How does a binder grip a surface that is both acidic and greasy? This site on a DUF7684 family protein from Rhodobacterales mixes aspartates, which need water or polar partners, with aromatic and aliphatic side chains that prefer to be covered. The binder here was a 119-residue nanobody, mutated in successive variants, each compared with the best design so far, called the template. All structures and binding outcomes below came from computation, not measurement.

Target sequence: MTKFKCLILIEREVGGDYRNEVSKTLVKAGCLYSLAWGTDCSAWDDSVDWAFLELYDFGDYPEDKFVMTTWHDEETLEETIEFAKHCTEYSDVTLDDIIVLDFAGQERGELIEQLYSAT

Starting nanobody: QVQLVESGGGLVQAGGSLRLSCAASGSISNIRPEGWYRQAPGKQRELVATIFRHGTTYYADSVKGRFTISRDNAKNTVYLQMNSLKPEDTAVYYCRHLIQDRGYPYDYWGQGTQVTVSS

This is the structural model for those sequences.
Amino acid sequence: MTKFKCLILIEREVGGDYRNEVSKTLVKAGCLYSLAWGTDCSAWDDSVDWAFLELYDFGDYPEDKFVMTTWHDEETLEETIEFAKHCTEYSDVTLDDIIVLDFAGQERGELIEQLYSAT
Amino acid sequence: QVQLVESGGGLVQAGGSLRLSCAASGSISNIRPEGWYRQAPGKQRELVATIFRHGTTYYADSVKGRFTISRDNAKNTVYLQMNSLKPEDTAVYYCRHLIQDRGYPYDYWGQGTQVTVSS
Repeated sequence: MTKFKCLILIEREVGGDYRNEVSKTLVKAGCLYSLAWGTDCSAWDDSVDWAFLELYDFGDYPEDKFVMTTWHDEETLEETIEFAKHCTEYSDVTLDDIIVLDFAGQERGELIEQLYSAT
Repeated sequence: QVQLVESGGGLVQAGGSLRLSCAASGSISNIRPEGWYRQAPGKQRELVATIFRHGTTYYADSVKGRFTISRDNAKNTVYLQMNSLKPEDTAVYYCRHLIQDRGYPYDYWGQGTQVTVSS
């Protein structure tokens, strides 16, 4: 997968070091748009920003490799999924592929897929 | 379009303090990381400090504990408070703003301000 967006859902704490390693992995794998929702989601936004800048040694980067980031701390899960479906602009390109990282306290993969697949 | 104007540089004795300011003008939206870089004669430009949208900060090891980056969103201004200055801090200091707008990055640099620390 050479370009994709990542929806990061956070309802349980993960350690800061783990968050940073996940963010580096996402950026290296081709994430061009990260959306964070849930507990401390703005820290995930910063972590993805950091990973992007660190990948290019805080210097110049190719314009088609920058990473858009948003966080959604005042929205429901459903509202955030709607944003991920319809509002994730990236240059003149549509990012069709999505990966979901779900740090939930309980299994909800089917609910997330239903919400994403709805009209 | 954004223009960045640095100020606050000058000549100071070792052990002294200076505060650099970077005022941004023009239309600004979705400010990403803001940072200070420096370049001494004959050296490559290096990162000094960065402040991210959520307020996470980073400092180069050589300045930790002596420099503080901060931001005043009402004035669209980023500051670098430099305490306990050493001759090796002598350099031209540049501010950088990375902005994301509608799927595009915009990367702005200031013109630079000279800091000279005498022994």

Residues are numbered sequentially along each chain, not by an antibody scheme. At the start, the nanobody's CDR1 and CDR2 loops lay against the target helix bearing D45, D46, D49, W50 and L53. CDR3 reached toward the target's Y61, F66, M68 and S91, while the framework met target F58. Mutations always refer to the nanobody.

## Variant 1: D107K

Changing D to K at position 107, in CDR3, made the modelled interaction much weaker. The aspartate had sat near the target's D60, so a positive charge might have been expected to relieve repulsion. Instead, the variant had no reliable docked position, and the starting design remained the template.

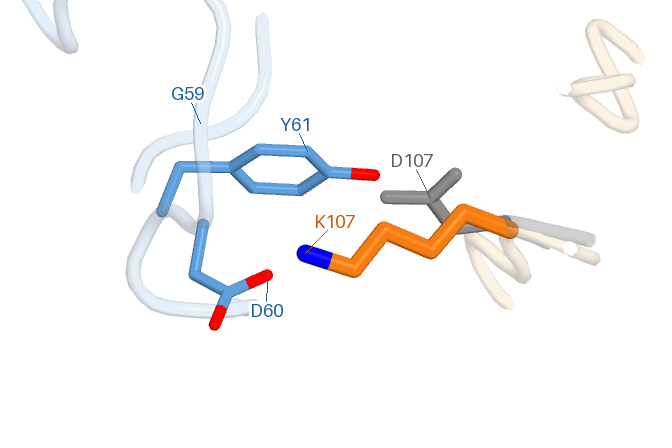
D107K laid onto the earlier pose near target G59, D60 and Y61, with the old side chain gray, the new one orange and target residues blue. Throughout, dashed lines are the polar contacts of just the one model drawn; the description keeps to bonds found in a majority of the models.

## Variant 2: D107L

With D to L at position 107, the modelled interaction again weakened sharply. Leucine removed the like charge near target D60 without adding an opposite one, yet the complex could not be placed with confidence. The aspartate apparently offered something that its target contacts did not reveal.

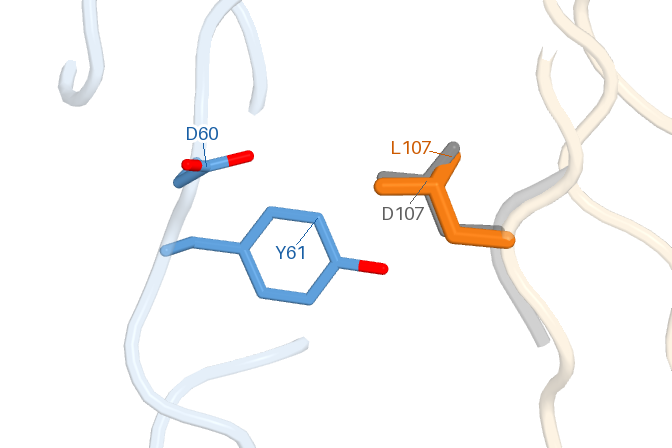
D107L laid onto the earlier pose beside target D60 and Y61.

## Variant 3: L98D

The mutation L to D at position 98, also in CDR3, left the modelled interaction far weaker. Leucine had rested against the target's L53 and Y61, and no dependable pose emerged without it. Burying a carboxylate against those side chains would probably cost hydration with little in return.

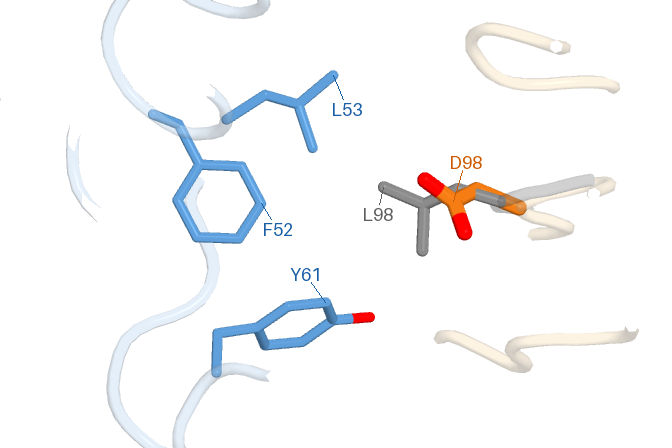
L98D laid onto the earlier pose among target F52, L53 and Y61.

## Variant 4: L98N

L to N at position 98 also weakened the modelled interaction greatly, and the pose was uncertain. Asparagine is neutral and close to leucine in size, so charge alone could not account for both results. The patch formed by target L53 and Y61 seemed to need a nonpolar partner.

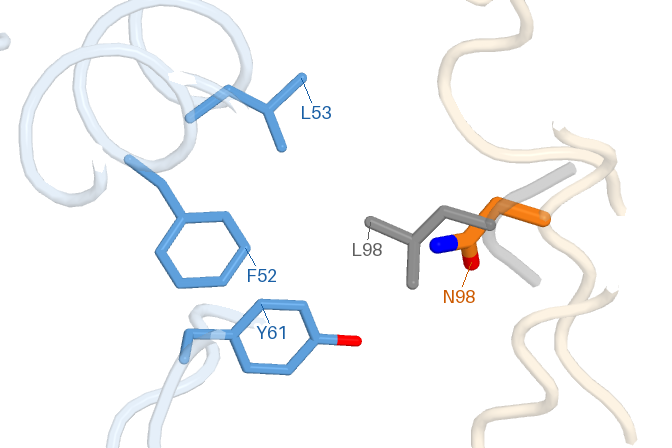
L98N laid onto the earlier pose among target F52, L53 and Y61.

## Variant 5: H54L

In CDR2, H to L at position 54 gave a weaker modelled interaction. Histidine had hydrogen-bonded to the target's S42 and lain against D46, which its backbone also bonded. Leucine has no polar side-chain atoms to offer such neighbors, which may be why no convincing pose was found.

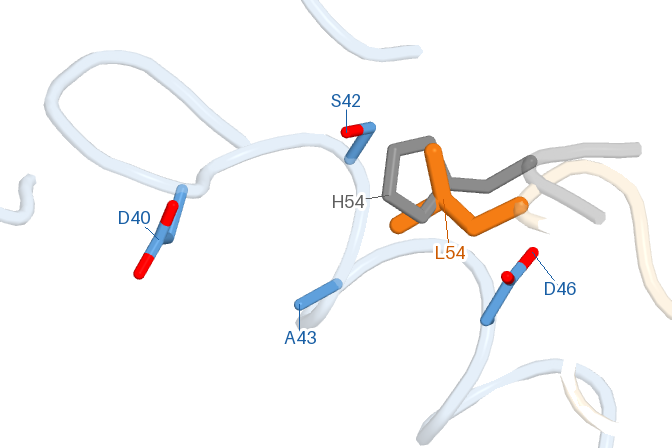
H54L near target D40, S42, A43 and D46.

## Variant 6: D101S

After D to S at position 101, in CDR3, the modelled interaction grew stronger. Neither residue kept a steady contact with the target, so the effect was presumably indirect, perhaps from having less negative charge near an acidic protein. This variant became the template.

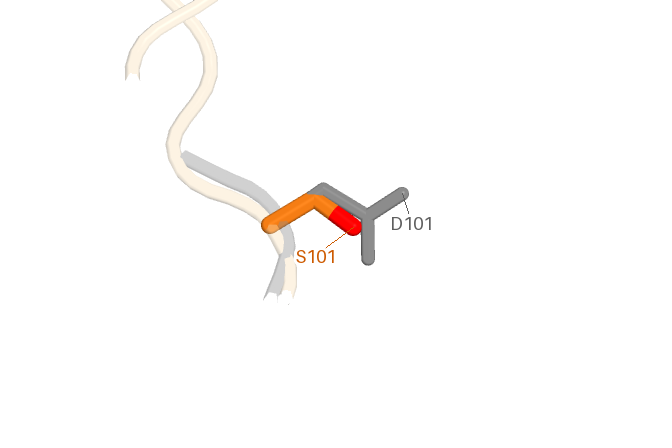
D101S, with no target residue close enough to be drawn.

## Variant 7: L98P and P105V

Combining L to P at position 98 with P to V at position 105 made the modelled interaction much weaker. In the template, L98 had nestled against target Y61 and F66, whereas proline only grazed Y61. Valine at 105 kept target F66 but gave up the contacts P105 had made with Y61 and E63.

Elsewhere, the nanobody's R53 gained a salt bridge to target D49, while its R32, F52 and H54 each lost some contact with the helix. Thinner cover over the aromatic patch was a plausible cause, though neither mutation could be blamed alone.

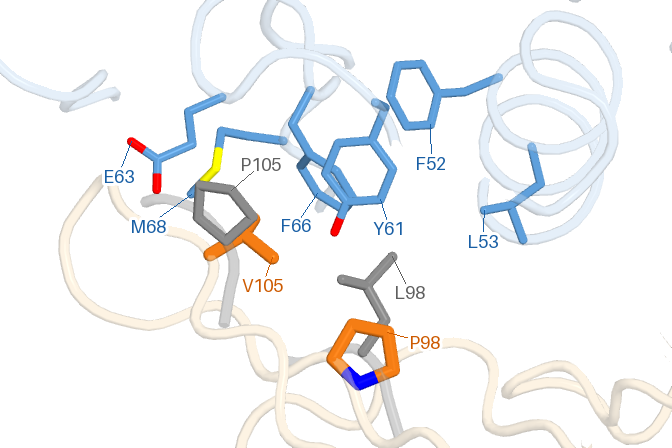
L98P and P105V with target residues including L53, Y61, E63 and F66.

## Variant 8: R53Y and H54L

The modelled interaction became far weaker with R to Y at position 53 and H to L at position 54, both in CDR2. Tyrosine still touched target W71 but could not reproduce arginine's salt bridge to D45. Histidine, in this template, had hydrogen-bonded to target D45 as well, while leucine leaned on S42 and A43.

Both backbone bonds to target D46 survived, but the nanobody adopted a different pose, possibly because D45 had lost its partners. The tyrosine's own share of the loss was unknown.

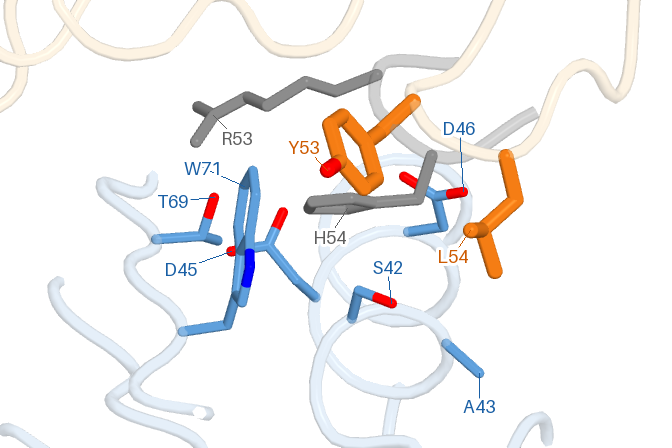
R53Y and H54L near target S42, D45, D46 and W71.

## Variant 9: F52P

Swapping F to P at position 52, in CDR2, greatly weakened the modelled interaction. The phenyl ring had spread across target D46, D49, W50 and L53. Proline reaches less far and constrains the backbone, either of which could explain why the variant found no trustworthy pose.

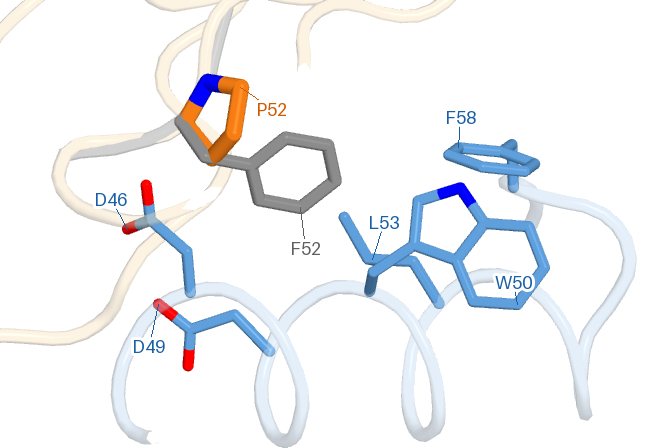
F52P laid onto the earlier pose near target D46, D49, W50 and L53.

## Variant 10: D107S

A much weaker modelled interaction followed D to S at position 107, and the placement was unreliable. In this template the aspartate only brushed target Y61, too little to explain the loss. With positive, nonpolar and small polar replacements all faring poorly, D107 may have been supporting the shape of CDR3 itself.

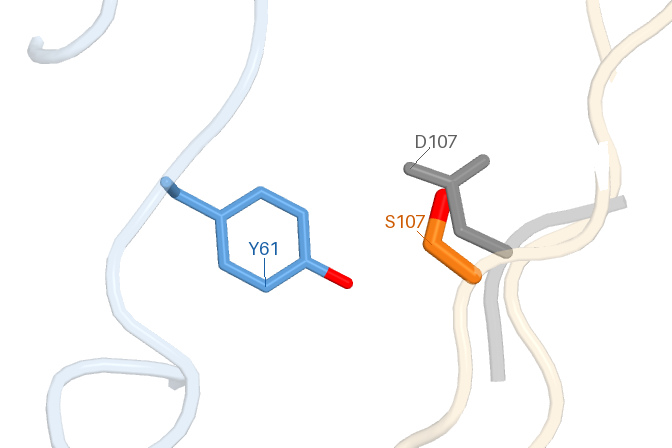
D107S beside target Y61.

## Variant 11: G103V

G to V at position 103, in CDR3, made the modelled interaction far weaker. Glycine had formed a backbone-to-backbone hydrogen bond with target S91, whereas valine lost it and merely skimmed M68 and E89. The nanobody's P105 also left target Y61, and CDR2 contacts were reshuffled. A branched side chain probably hindered the close approach or backbone shape that glycine allowed.

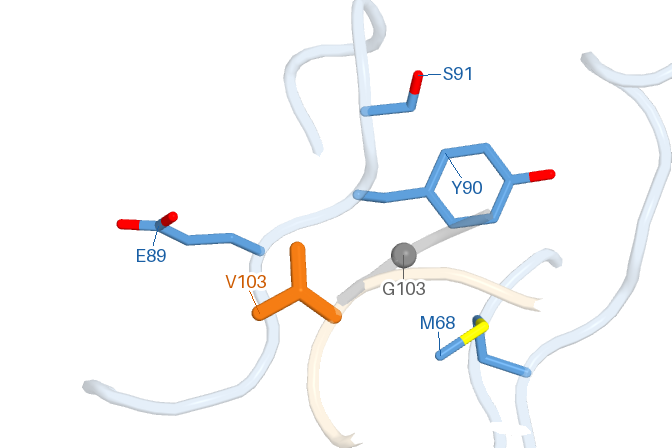
G103V near target M68, E89, Y90 and S91.

## Variant 12: Q100M

With Q to M at position 100, in CDR3, the modelled interaction weakened substantially. Methionine preserved glutamine's contacts with target F66 and M68, but not its hydrogen bond to the backbone of T69. The nanobody's Y58 also lost touch with target F58. Because the local packing survived, the missing amide bond was the likeliest cause.

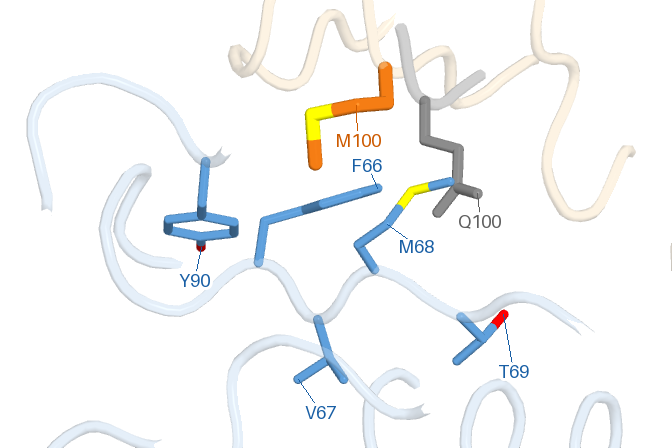
Q100M near target F66, M68 and T69.

## Variant 13: H54N

Changing H to N at position 54 left the modelled interaction much weaker, with no well-defined pose. Histidine had fitted among target S42, D45, D46 and W71 while hydrogen-bonding to D45. Asparagine can donate hydrogen bonds too, so the ring's shape and reach seemed to matter as well as polarity.

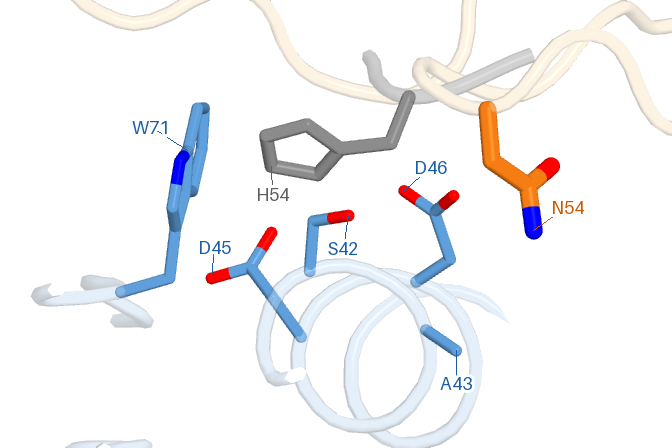
H54N near target S42, D45, D46 and W71.

## Variant 14: H54T

H to T at position 54 likewise produced a far weaker modelled interaction. Threonine touched target S42 and hydrogen-bonded to D46, but did not reach D45 or W71. The nanobody's R32 traded its backbone partner, target V67, for T69 and left F66, while the nanobody's F52 came off target L53. A smaller polar residue apparently could not fill histidine's place.

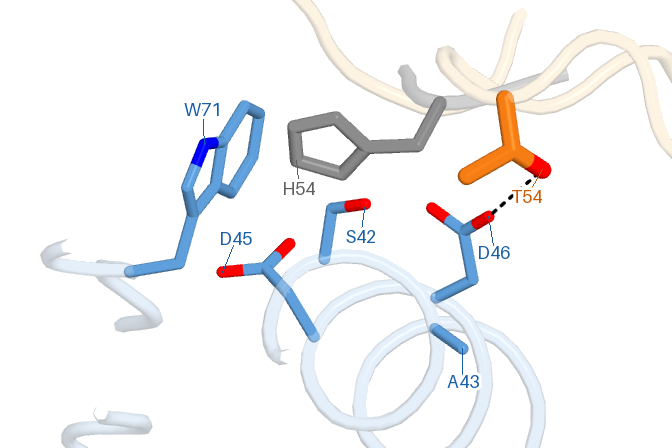
T54 replacing histidine near target S42, D45, D46 and W71.

## Variant 15: T57I

The mutation T to I at position 57, in CDR2, made the modelled interaction much stronger. Neither side chain had a lasting contact with the target, so the interface offered no direct explanation. Isoleucine may have steadied the stretch carrying the nanobody's T56 and Y58, which did touch the target. This variant, which also carried D101S, became the template.

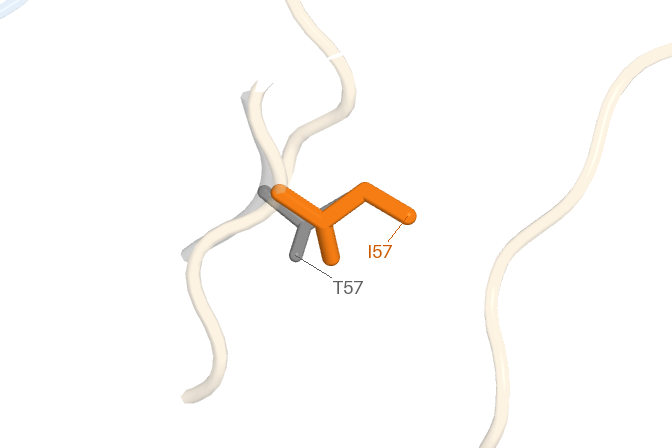
T57I, with no target residue near enough to be drawn.

## Variant 16: F52L

After F to L at position 52, the modelled interaction was about as strong as before. Leucine kept the contacts with target D46, D49 and W50 but not L53. The nanobody gained contacts through T50 and the backbone of G55, and lost some through P33 and Y37. Taken with the proline result, this suggested that a sizeable hydrophobic side chain sufficed, aromatic or not. The template kept phenylalanine.

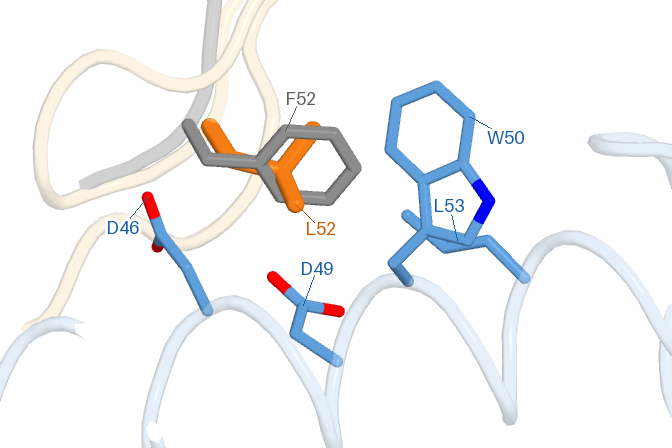
F52L against target D46, D49, W50 and L53.

## Variant 17: R32K

In CDR1, R to K at position 32 left the modelled interaction essentially unchanged. Lysine retained the salt bridge to target D49 and the contact with F66, and hydrogen-bonded to T69 in place of the V67 backbone. The nanobody's P33 slipped off target D49. A long, positive side chain appeared to be enough here, and arginine stayed in the template.

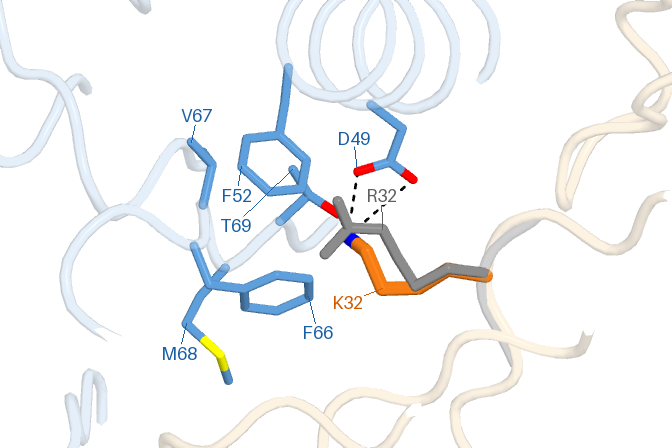
R32K near target D49, F66, V67 and T69.

## Variant 18: R102E

The modelled interaction got much weaker with R to E at position 102, in CDR3. Arginine had made only glancing contact with target E89, and glutamate ended up just brushing F83 as the pose shifted. The nanobody's R32 gained a salt bridge to target D45 but lost its packing against D49 and F66 and its bond to V67. Repulsion from the acidic surface may have driven the move.

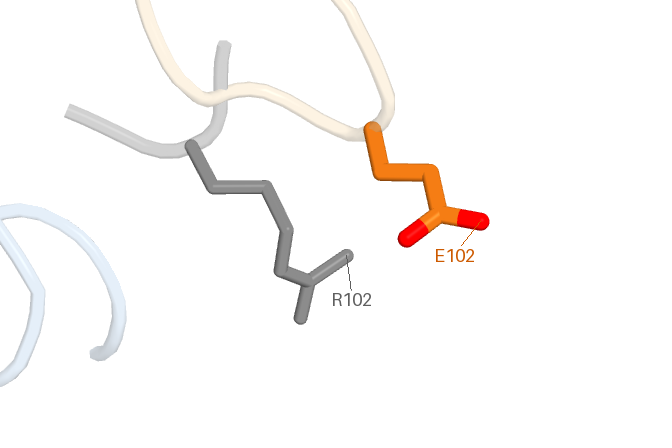
R102E, with the old binder laid onto the new pose and no target residue close enough to be drawn.

## Variant 19: R102G and P105L

Pairing R to G at position 102 with P to L at position 105 strengthened the modelled interaction. Glycine, like arginine, scarcely touched target E89. Leucine kept proline's contact with target F66 and exchanged Y61 and E63 for the target's F52.

The nanobody's L98 regained target L53 and its G55 backbone bonded to D46, although its R32, L98 and Q100 all left target F66 and its D107 again lay near target D60. Leucine may have suited the aromatic patch while glycine let the loop adjust, but their contributions could not be separated. Both were carried forward.

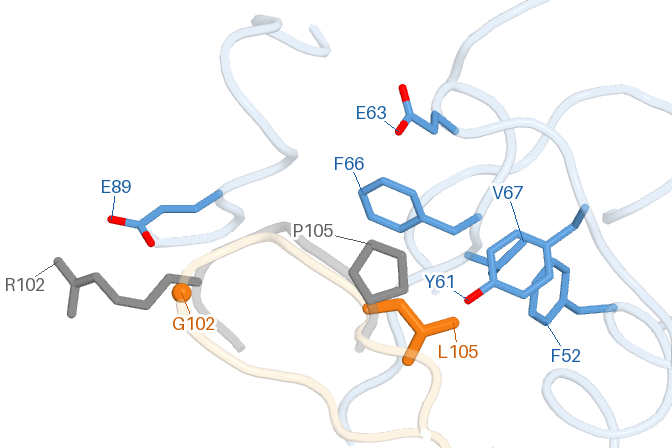
R102G and P105L with target residues including F52, Y61, F66 and E89.

## The resulting design

Variant 19 was the best overall, carrying T57I, D101S, R102G and P105L. Its modelled interaction was far stronger than that of the starting nanobody, and its interface was predicted with confidence.

Final nanobody: QVQLVESGGGLVQAGGSLRLSCAASGSISNIRPEGWYRQAPGKQRELVATIFRHGTIYYADSVKGRFTISRDNAKNTVYLQMNSLKPEDTAVYYCRHLIQSGGYLYDYWGQGTQVTVSS

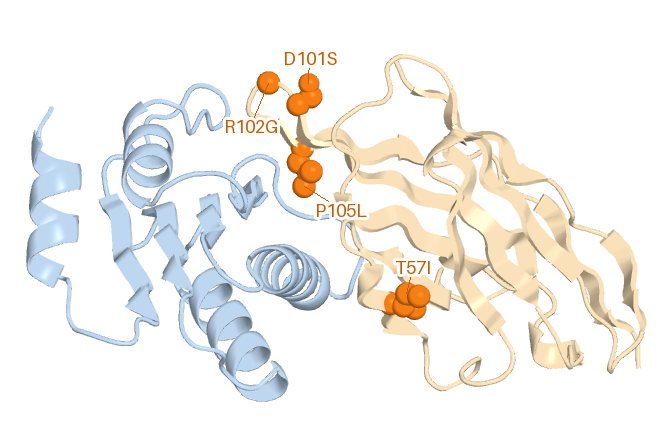
The whole final complex, with the target pale blue, the binder pale orange and the side chains that differ from the start as orange spheres.

## What this target wants

Along the acidic helix, the predictions favored arginine or lysine at nanobody position 32 for target D49, and histidine at 54 for D45 and its neighbors. R53 also paired with target D45, and the CDR2 backbone and T56 hydrogen-bonded to D46.

For the greasy surfaces, they favored phenylalanine or leucine at 52 over target W50, and leucine at 98 against target L53 and Y61. Leucine at 105, covering target F52 and F66, was favored in combination with glycine at 102. Q100 and G103 appeared to anchor CDR3 to the target backbone at T69 and S91. The nanobody's Y37, L47 and R96 held the target loop around F58, though they were never varied.

The predictions disfavored polar residues at 98, proline at 52, valine at 103, methionine at 100, glutamate at 102 and every replacement tried for H54 or D107, even though D107 looked like a charge clash. They also rewarded isoleucine at 57 and serine at 101, neither of which had a steady contact with the target.